# Redesigning a minibinder against an archaeal PUA domain-containing protein

The target is a PUA domain-containing protein from a Thermoprotei archaeon.

Target sequence: MSKIQRHYLSKRDVKGLVEKASRLYPSLEDRLREKVRSVWELVKVKEINIYFVDGLPLLLEVEDRLIPSIHLAEAAPFPKVVVDMGAAPRILRGADVMAPGIRQVPDSMNPGDVVAIAEEKLGKVLAIGVALMSGREVMEVRRGKALKVLHRVGDEIWKLTR

Starting binder: SEEEENKKIVKEAEDILEVIKALLKFGKNVKNEEQIKVLEEQEEKLEKVKKEGNTEEARKVKKKLEALLASLKQ

Predicted starting complex, target first:
């Protein structure tokens, strides 16, 4: 039976985590370094890890990937895929992102890259996903599943971070 | 054509409405009775516009829903 486990991270663990996250996501480095001396709490539920700093979720481990939270991806520079408003409701219901629903891709996006998924009207981040196609393929081919959604507004992780 | 324009505007409004509903249900924004009241009013107006085909009213509904969406984001 899964239980919610939580504990504070040691200074060494925080430093290692911030270094790892900064290597994976250079655009987040400055924001993460600001928090290296803060109190970090790890919350574990099932196979998901959520790293809280000052009561806010900053980093997650989902499907063996270290990714930013939606909060961090909005608060700091981070690559964004912009989806049209027709695609946004489907993503919020748990669908992956199909290429025709994408309006804009980051300047350089390759399969395996982690990106934020934002809606076109206000640029609000709705989800964090991983690219299955290059940005060039998305914009030229316009067909197939382009991103796998790892975390979205309203999912189980989101409910734990309220 | 007018009919095609109306269907497009109505679909865009419906998509915005669905995003607003999700953000109100799961969002961390402060909810208030005025925002919910506006949402319910525009949902009713949108249903009427779908039946009647009034493109001018469809544009007004869409515009109000866009404003409501903006009020939910910080």
């Amino acid at each position: 039976m899964s239980k919610i486990q939580r504990h504070y991270l040691s200074k060494r663990d925080v430093k290692g985590l911030v270094e790892k996250a900064s290597r994976l996501y250079p655009s987040l480095e400055d924001r993460l370094r600001e928090k290296v001396r803060s109190v970090w709490e790890l919350v574990k539920v099932k196979e998901i890890n959520i790293y809280f700093v000052d009561g806010l979720p900053l980093l997650l481990e989902v499907e063996d990937r270290l990714i930013p939270s939606i909060h961090l991806a909005e608060a700091a520079p981070f690559p964004k895929v912009v989806v049209d408003m027709g695609a946004a409701p489907r993503i919020l219901r748990g669908a992956d992102v199909m290429a025709p629903g994408i309006r804009q891709v980051p300047d350089s996006m390759n399969p395996g890259d982690v990106v934020a998924i934002a809606e076109e009207k206000l640029g609000k981040v709705l989800a964090i996903g991983v690219a299955l196609m290059s940005g060039r393929e998305v914009m030229e081919v316009r067909r197939g599943k382009a991103l796998k959604v790892l975390h979205r507004v309203g999912d189980e992780i989101w409910k734990l971070t309220r | 054509s007018e009919e095609e324009e109306n269907k497009k505007i109505v679909k865009e409004a419906e998509d915005i409405l669905e995003v607003i509903k999700a953000l109100l249900k799961f969002g961390k924004n402060v909810k208030n009775e005025e925002q919910i009241k506006v949402l319910e009013e525009q949902e009713e107006k949108l249903e009427k516009v779908k039946k009647e085909g009034n493109t001018e009213e469809a544009r007004k509904v869409k515009k109000k829903l866009e404003a409501l969406l903006a009020s939910l984001k910080q």

Nobody has measured affinity for any of these designs; the structures and the verdicts on binding alike are computed predictions.

## Helix 3 and the target's Lys121–Leu122 loop

The first design carries two substitutions near the binder's C-terminus: phenylalanine in place of Glu66 and aspartate in place of Gln74. Glu66, on helix 3, forms a salt bridge with the target's Lys121, while Gln74, in the tail, only grazes the target's Lys124. The pair is predicted to impair binding, so the starting design remains the working design. The model no longer places either new residue convincingly. One likely factor is that phenylalanine has no charge to offer Lys121, though the two substitutions can't be separated.

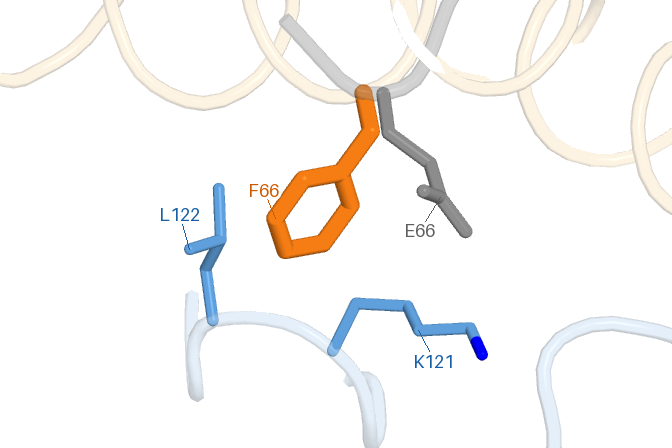
Phenylalanine in place of Glu66, with the old side chain in gray, the new one in orange, and the target's Lys121 and Leu122 in blue. Each close-up shows one of several predicted models, with close polar atoms joined by dashes; the text counts only contacts that most of the models share.

The next design makes three substitutions: asparagine in place of Asp15, glutamine in place of Lys25 and methionine in place of Leu69. On helix 1, Asp15 sits against the target's Met85 and Gly86, and Lys25 lies at the fringe of Arg162. Leu69, on helix 3, covers Leu122. Here the modelled interface improves, and all three changes are carried forward. Asn15 now touches Met85 and Pro89, Gln25 has no lasting contact, and Met69 reaches Met85, Lys121 and Leu122. The binder's Ile16 also gains Lys121, and its Phe26 gains Val153. Methionine's longer side chain may help explain the wider contact at 69, but the trio shares the credit.

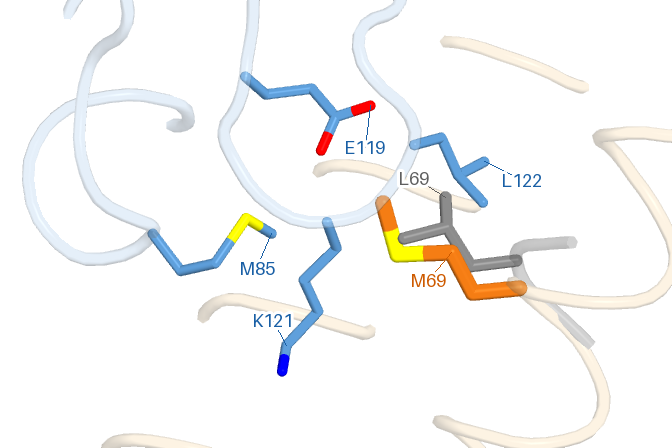
Methionine in place of Leu69, near the target's Met85, Glu119, Lys121 and Leu122.

A single substitution follows: leucine in place of Thr55, at a helix 3 position with no lasting contact with the target. The modelled interface is essentially unchanged, and the working design keeps its threonine. Leu55 finds no partner on the target either, which fits the flat result. Ile16 loses its contact with Lys121 in this model.

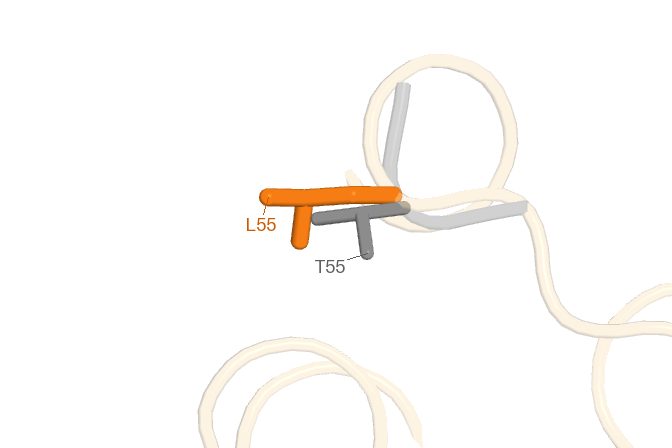
Leucine in place of Thr55, with the old binder laid onto the new pose and no target residue close enough to be drawn.

## Helix 1 against Met85, Pro89 and Arg93

Now threonine goes in place of Glu18 and methionine in place of Lys73. Glu18, on helix 1, lies against the target's Pro89 and forms a salt bridge with Arg93; Lys73, in the C-terminal tail, rests on Leu122. The modelled interface deteriorates badly, and neither substitution is kept. The binder loses its well-defined placement. Threonine carries no charge to pair with Arg93, a plausible contributor, although the change at 73 could matter too.

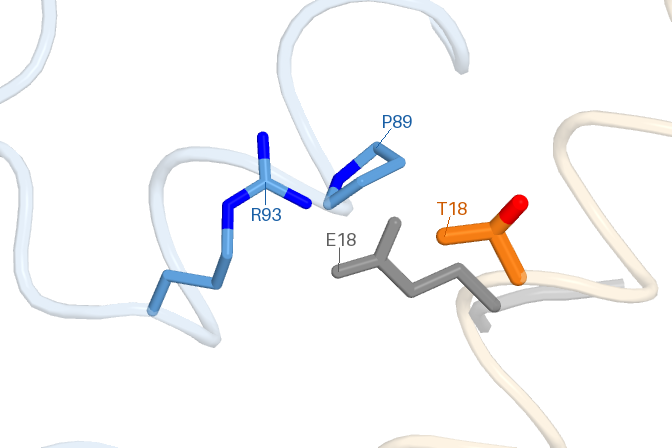
Threonine in place of Glu18, beside the target's Pro89 and Arg93.

The following design changes two neighbors on helix 1, with leucine in place of Asn15 and tyrosine in place of Ile16. Asn15 touches the target's Met85 and Pro89, and Ile16 rests on Lys121. This is predicted to impair binding severely, so both original residues stay. With no trustworthy position for either newcomer, the contacts can't say which one does the damage, or why.

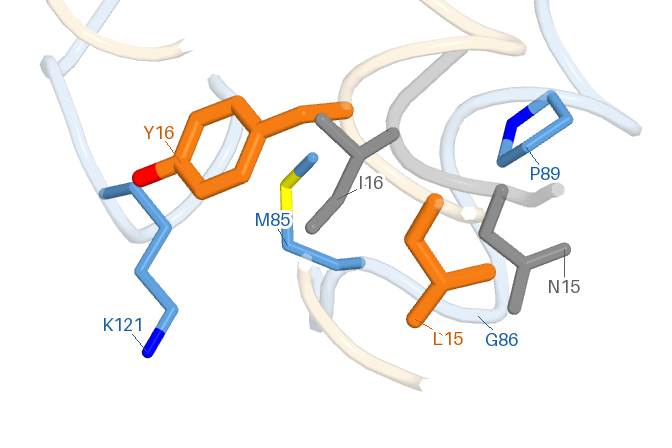
Leucine in place of Asn15 and tyrosine in place of Ile16, near the target's Met85, Gly86, Pro89 and Lys121.

The same two positions change again, this time to histidine in place of Asn15 and valine in place of Ile16. The residues being replaced still contact Met85 and Pro89 in one case and Lys121 in the other. Once more the modelled interface deteriorates sharply, and the working design stands. The pose is again unreliable. Histidine and leucine are both larger than asparagine, so crowding at 15 is one possible thread, but position 16 changes both times as well.

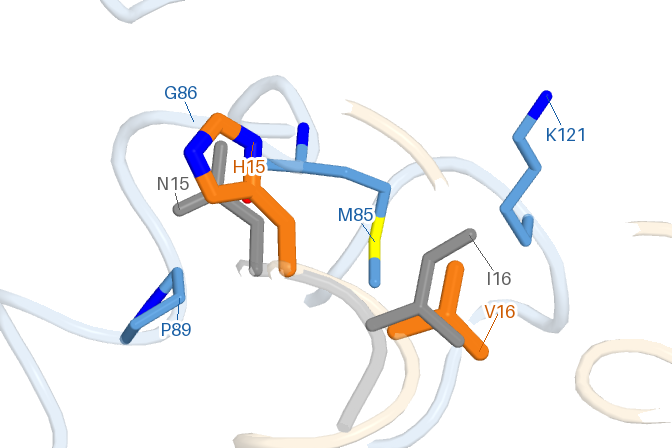
Histidine in place of Asn15 and valine in place of Ile16, near the target's Met85, Gly86, Pro89 and Lys121.

## Helix 3 over Leu122, and positions away from the target

Lysine in place of Gln35 comes paired with methionine in place of Ala70. Gln35, on helix 2, has no steady contact with the target, while Ala70, on helix 3, just brushes Leu122. The pair is predicted to improve binding, and both substitutions join the working design. Lys35 remains clear of the target, but Met70 lies firmly against Leu122. A larger nonpolar side chain suits that leucine, which is the likelier source of the gain, though the pair isn't tested apart. The model does give up two contacts, Ile16 with Lys121 and Val19 with Leu92.

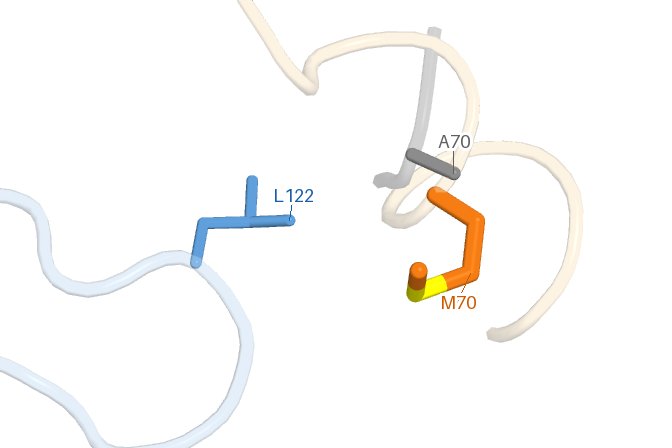
Methionine in place of Ala70, facing the target's Leu122.

Next come lysine in place of Val30, in a loop, and aspartate in place of Glu66. Neither old residue has a lasting contact with the target; the salt bridge from Glu66 to Lys121 in the starting design is absent from the current model. The modelled interface improves, and both changes are kept. Yet neither new side chain reaches the target, and Met69 even loses Met85. The contacts leave this gain unexplained.

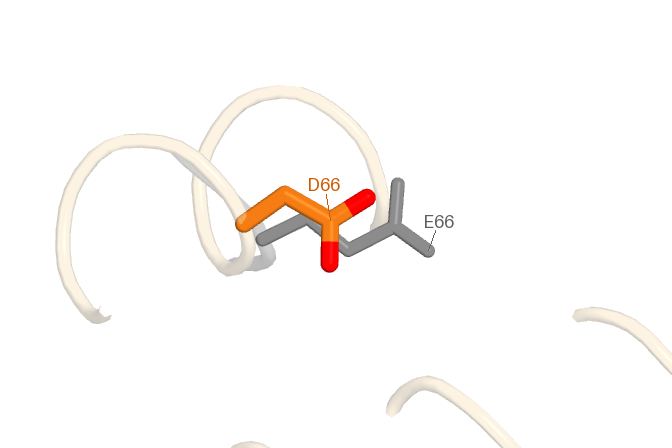
Aspartate in place of Glu66, with no target residue close enough to be drawn.

## Position 16, and helix 3 over Leu122 again

Leucine in place of Ile16 is tried alone, at the helix 1 position that rests on the target's Lys121. Predicted binding barely moves, and isoleucine is retained. Leu16 keeps the same contact, as might be expected from two nonpolar side chains of equal size.

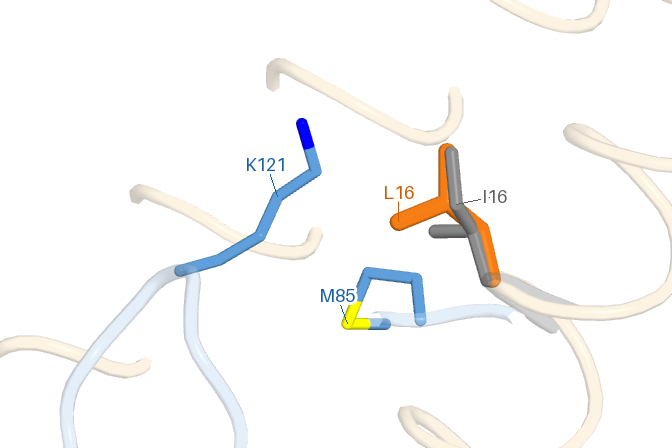
Leucine in place of Ile16, near the target's Met85 and Lys121.

The next design puts leucine in place of Met70 and asparagine in place of Lys73, both of which replace residues lying against Leu122. It is predicted to impair binding by a wide margin, and the working design holds. Leu70 only skims Leu122, whereas Asn73 still sits on it. Val19 gains Leu92 and Met69 gains Glu119, but Leu23 lets go of Lys124, and Gln25 loses both its packing and its hydrogen bond with Trp158. Leucine's shorter side chain may account for the weaker contact at 70; the wider losses can't be pinned on either change.

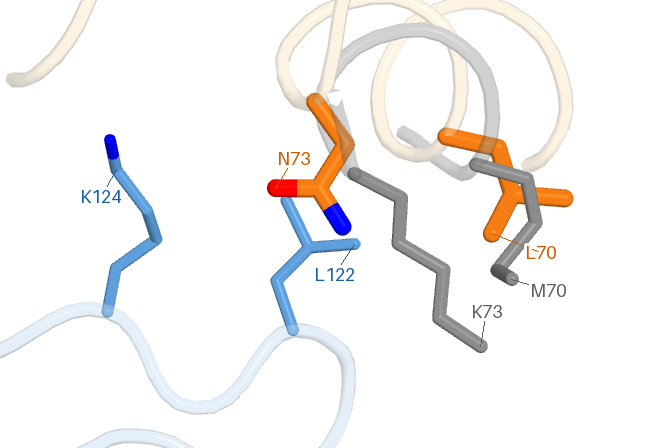
Asparagine in place of Lys73 and leucine in place of Met70, near the target's Leu122 and Lys124.

## Phe26 and the Trp158 region

Attention shifts to the loop after helix 1, with lysine in place of Phe26, alongside isoleucine in place of Met69. Phe26 lies among the target's Ile70, Val153 and Trp158; Met69 covers Lys121 and Leu122. The modelled interface comes out about even, so neither substitution is adopted. Lys26 keeps Val153 and Trp158, forms a salt bridge with Glu74 and hydrogen-bonds to the backbone of Val125. Ile69 keeps only Lys121, while Val19 picks up Glu119. The new charge pairing plausibly makes up for the lost aromatic ring.

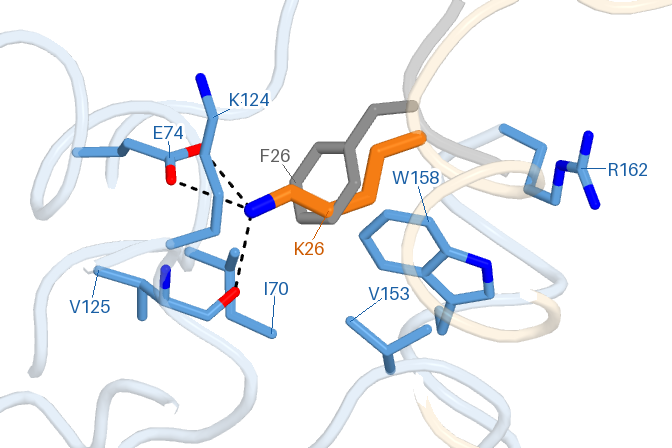
Lysine in place of Phe26, near the target's Ile70, Glu74, Lys124, Val125, Val153, Trp158 and Arg162.

Asparagine in place of Phe26 is then combined with the same isoleucine in place of Met69, again replacing the residues that touch Ile70, Val153 and Trp158, and Lys121 and Leu122. This time the modelled interface deteriorates, and the working design is unchanged. Asn26 holds only Trp158, and Gln25 loses its contacts there, although Ile69 keeps both of its partners. Since isoleucine is common to both designs, the comparison favors lysine over asparagine at 26, perhaps because asparagine has neither a ring nor a charge.

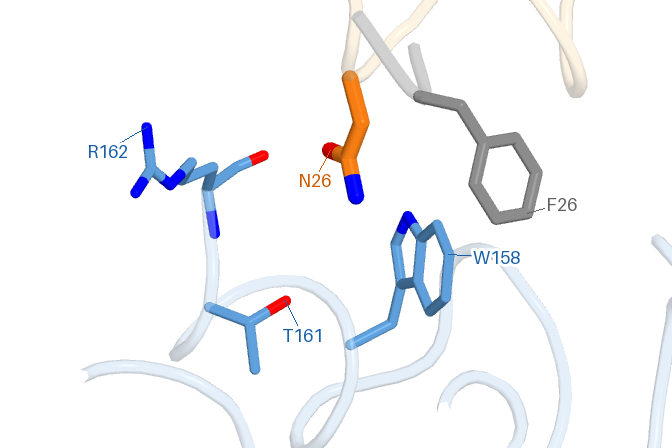
Asparagine in place of Phe26, with the old binder laid onto the new pose near the target's Trp158, Thr161 and Arg162.

## Val19, the Gly27 loop and the Lys124 side

Two substitutions come together here: alanine in place of Val19 and phenylalanine in place of Leu72. Val19, on helix 1, packs against the target's Met85 and Pro89; Leu72, on helix 3, lightly touches Leu122 and Lys124. The result is predicted to impair binding strongly, and both old residues remain. The model gives no dependable pose. Alanine offers less nonpolar surface to Met85 and Pro89, a reasonable suspect, but phenylalanine at 72 isn't cleared.

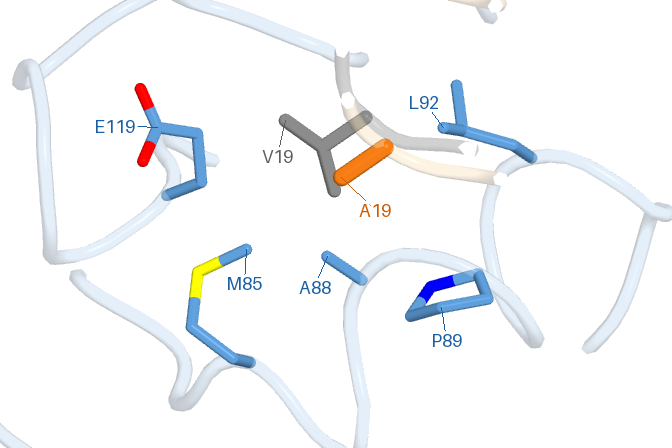
Alanine in place of Val19, near the target's Met85, Ala88, Pro89, Leu92 and Glu119.

Proline in place of Gly27 is a lone change in the loop after helix 1, where glycine makes no lasting contact with the target. It is predicted to improve binding and enters the working design. Pro27 lightly touches Leu56, Gln25 adds Val153, and Met69 adds Glu119. Less helpfully, Lys28 now sits near the like-charged Lys124. Proline brings nonpolar surface that glycine lacks, though so light a contact may not explain the whole gain.

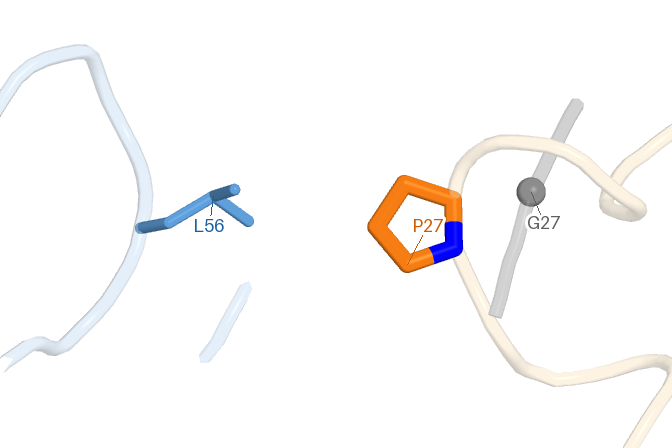
Proline in place of Gly27, beside the target's Leu56.

The next pair is glutamate in place of Leu23 and glycine in place of Leu72. Leu23, on helix 1, rests on Lys124, and Leu72 lightly touches Leu122 and Lys124. The modelled interface deteriorates heavily, and both leucines stay. No credible placement survives, even though glutamate's charge is opposite to that of Lys124. Losing two nonpolar side chains at once may outweigh that attraction.

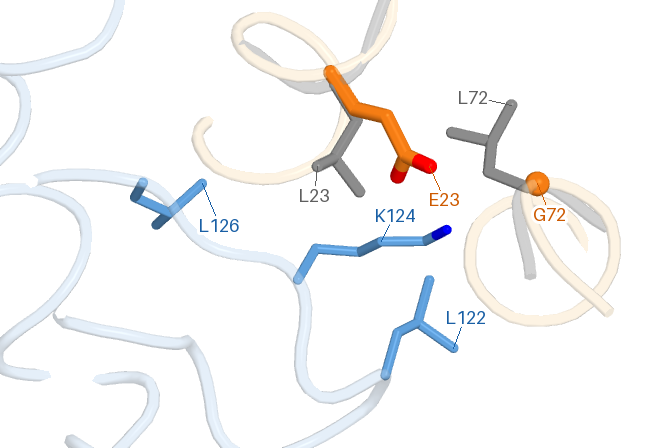
Glutamate in place of Leu23 and glycine in place of Leu72, laid onto the earlier design's pose near the target's Leu122, Lys124 and Leu126.

Leucine in place of Phe26 is combined with leucine in place of Gln74. Phe26 still lies among Ile70, Val153 and Trp158, and Gln74 grazes Lys124. Binding is predicted to suffer greatly, and the working design is kept. Neither leucine holds a steady contact. Asn15 gains a hydrogen bond to the backbone of Met85, Val19 gains Leu92 and Leu23 gains Val153, but Gln25 loses Val153 and its hydrogen bond to Trp158. Leucine lacks phenylalanine's aromatic ring, which may matter beside Trp158.

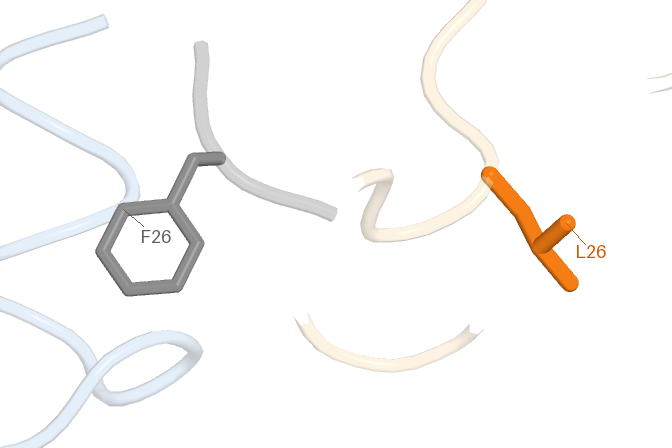
Leucine in place of Phe26, with the old binder laid onto the new pose and no target residue close enough to be drawn.

The best design overall is therefore the one completed by proline at 27, and its modelled interface is far better than that of the starting design.

Best design: SEEEENKKIVKEAENILEVIKALLQFPKNKKNEEKIKVLEEQEEKLEKVKKEGNTEEARKVKKKLDALMMSLKQ

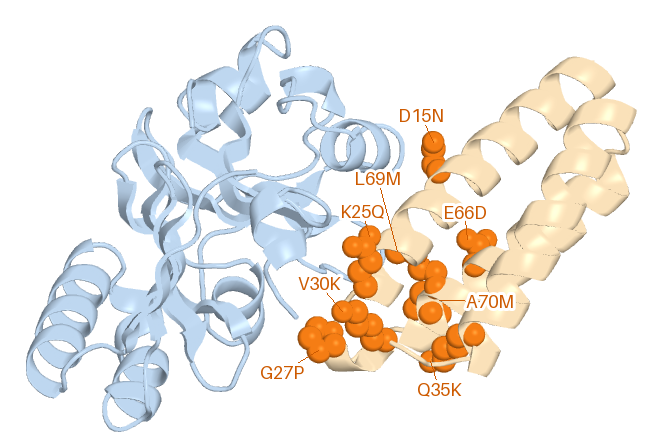
The whole complex, with the target in pale blue, the binder in pale orange and the side chains that differ from the start as orange spheres.

## What this target wants from a binder

The predictions favor a mostly nonpolar contact surface with a few well-placed polar groups. On helix 1, that means an acid at 18 for Arg93, valine at 19 against Met85, and leucine at 23 beside Lys124, though each was challenged only alongside another change. Asparagine at 15 looks safer than leucine or histidine, with the same caveat. At 16, isoleucine and leucine are interchangeable.

On helix 3, methionines at 69 and 70 cover the Lys121–Leu122 loop. Position 70 seems to want the longer side chain, since designs with alanine or leucine there do less well, while isoleucine at 69 may be tolerable. The salt bridge from 66 to Lys121 appears dispensable: the best design does without it.

Near Trp158, position 26 wants an aromatic ring or, apparently, a lysine that can reach Glu74. Asparagine is a poorer choice, and leucine looks poor too, though it was tried only with a second change. Glutamine at 25 adds a hydrogen bond to Trp158, and proline at 27 is the one gain here that belongs to a single substitution. Avoid trimming the nonpolar contacts or giving up the charge facing Arg93, and treat Lys28, close to Lys124, as a remaining weak spot.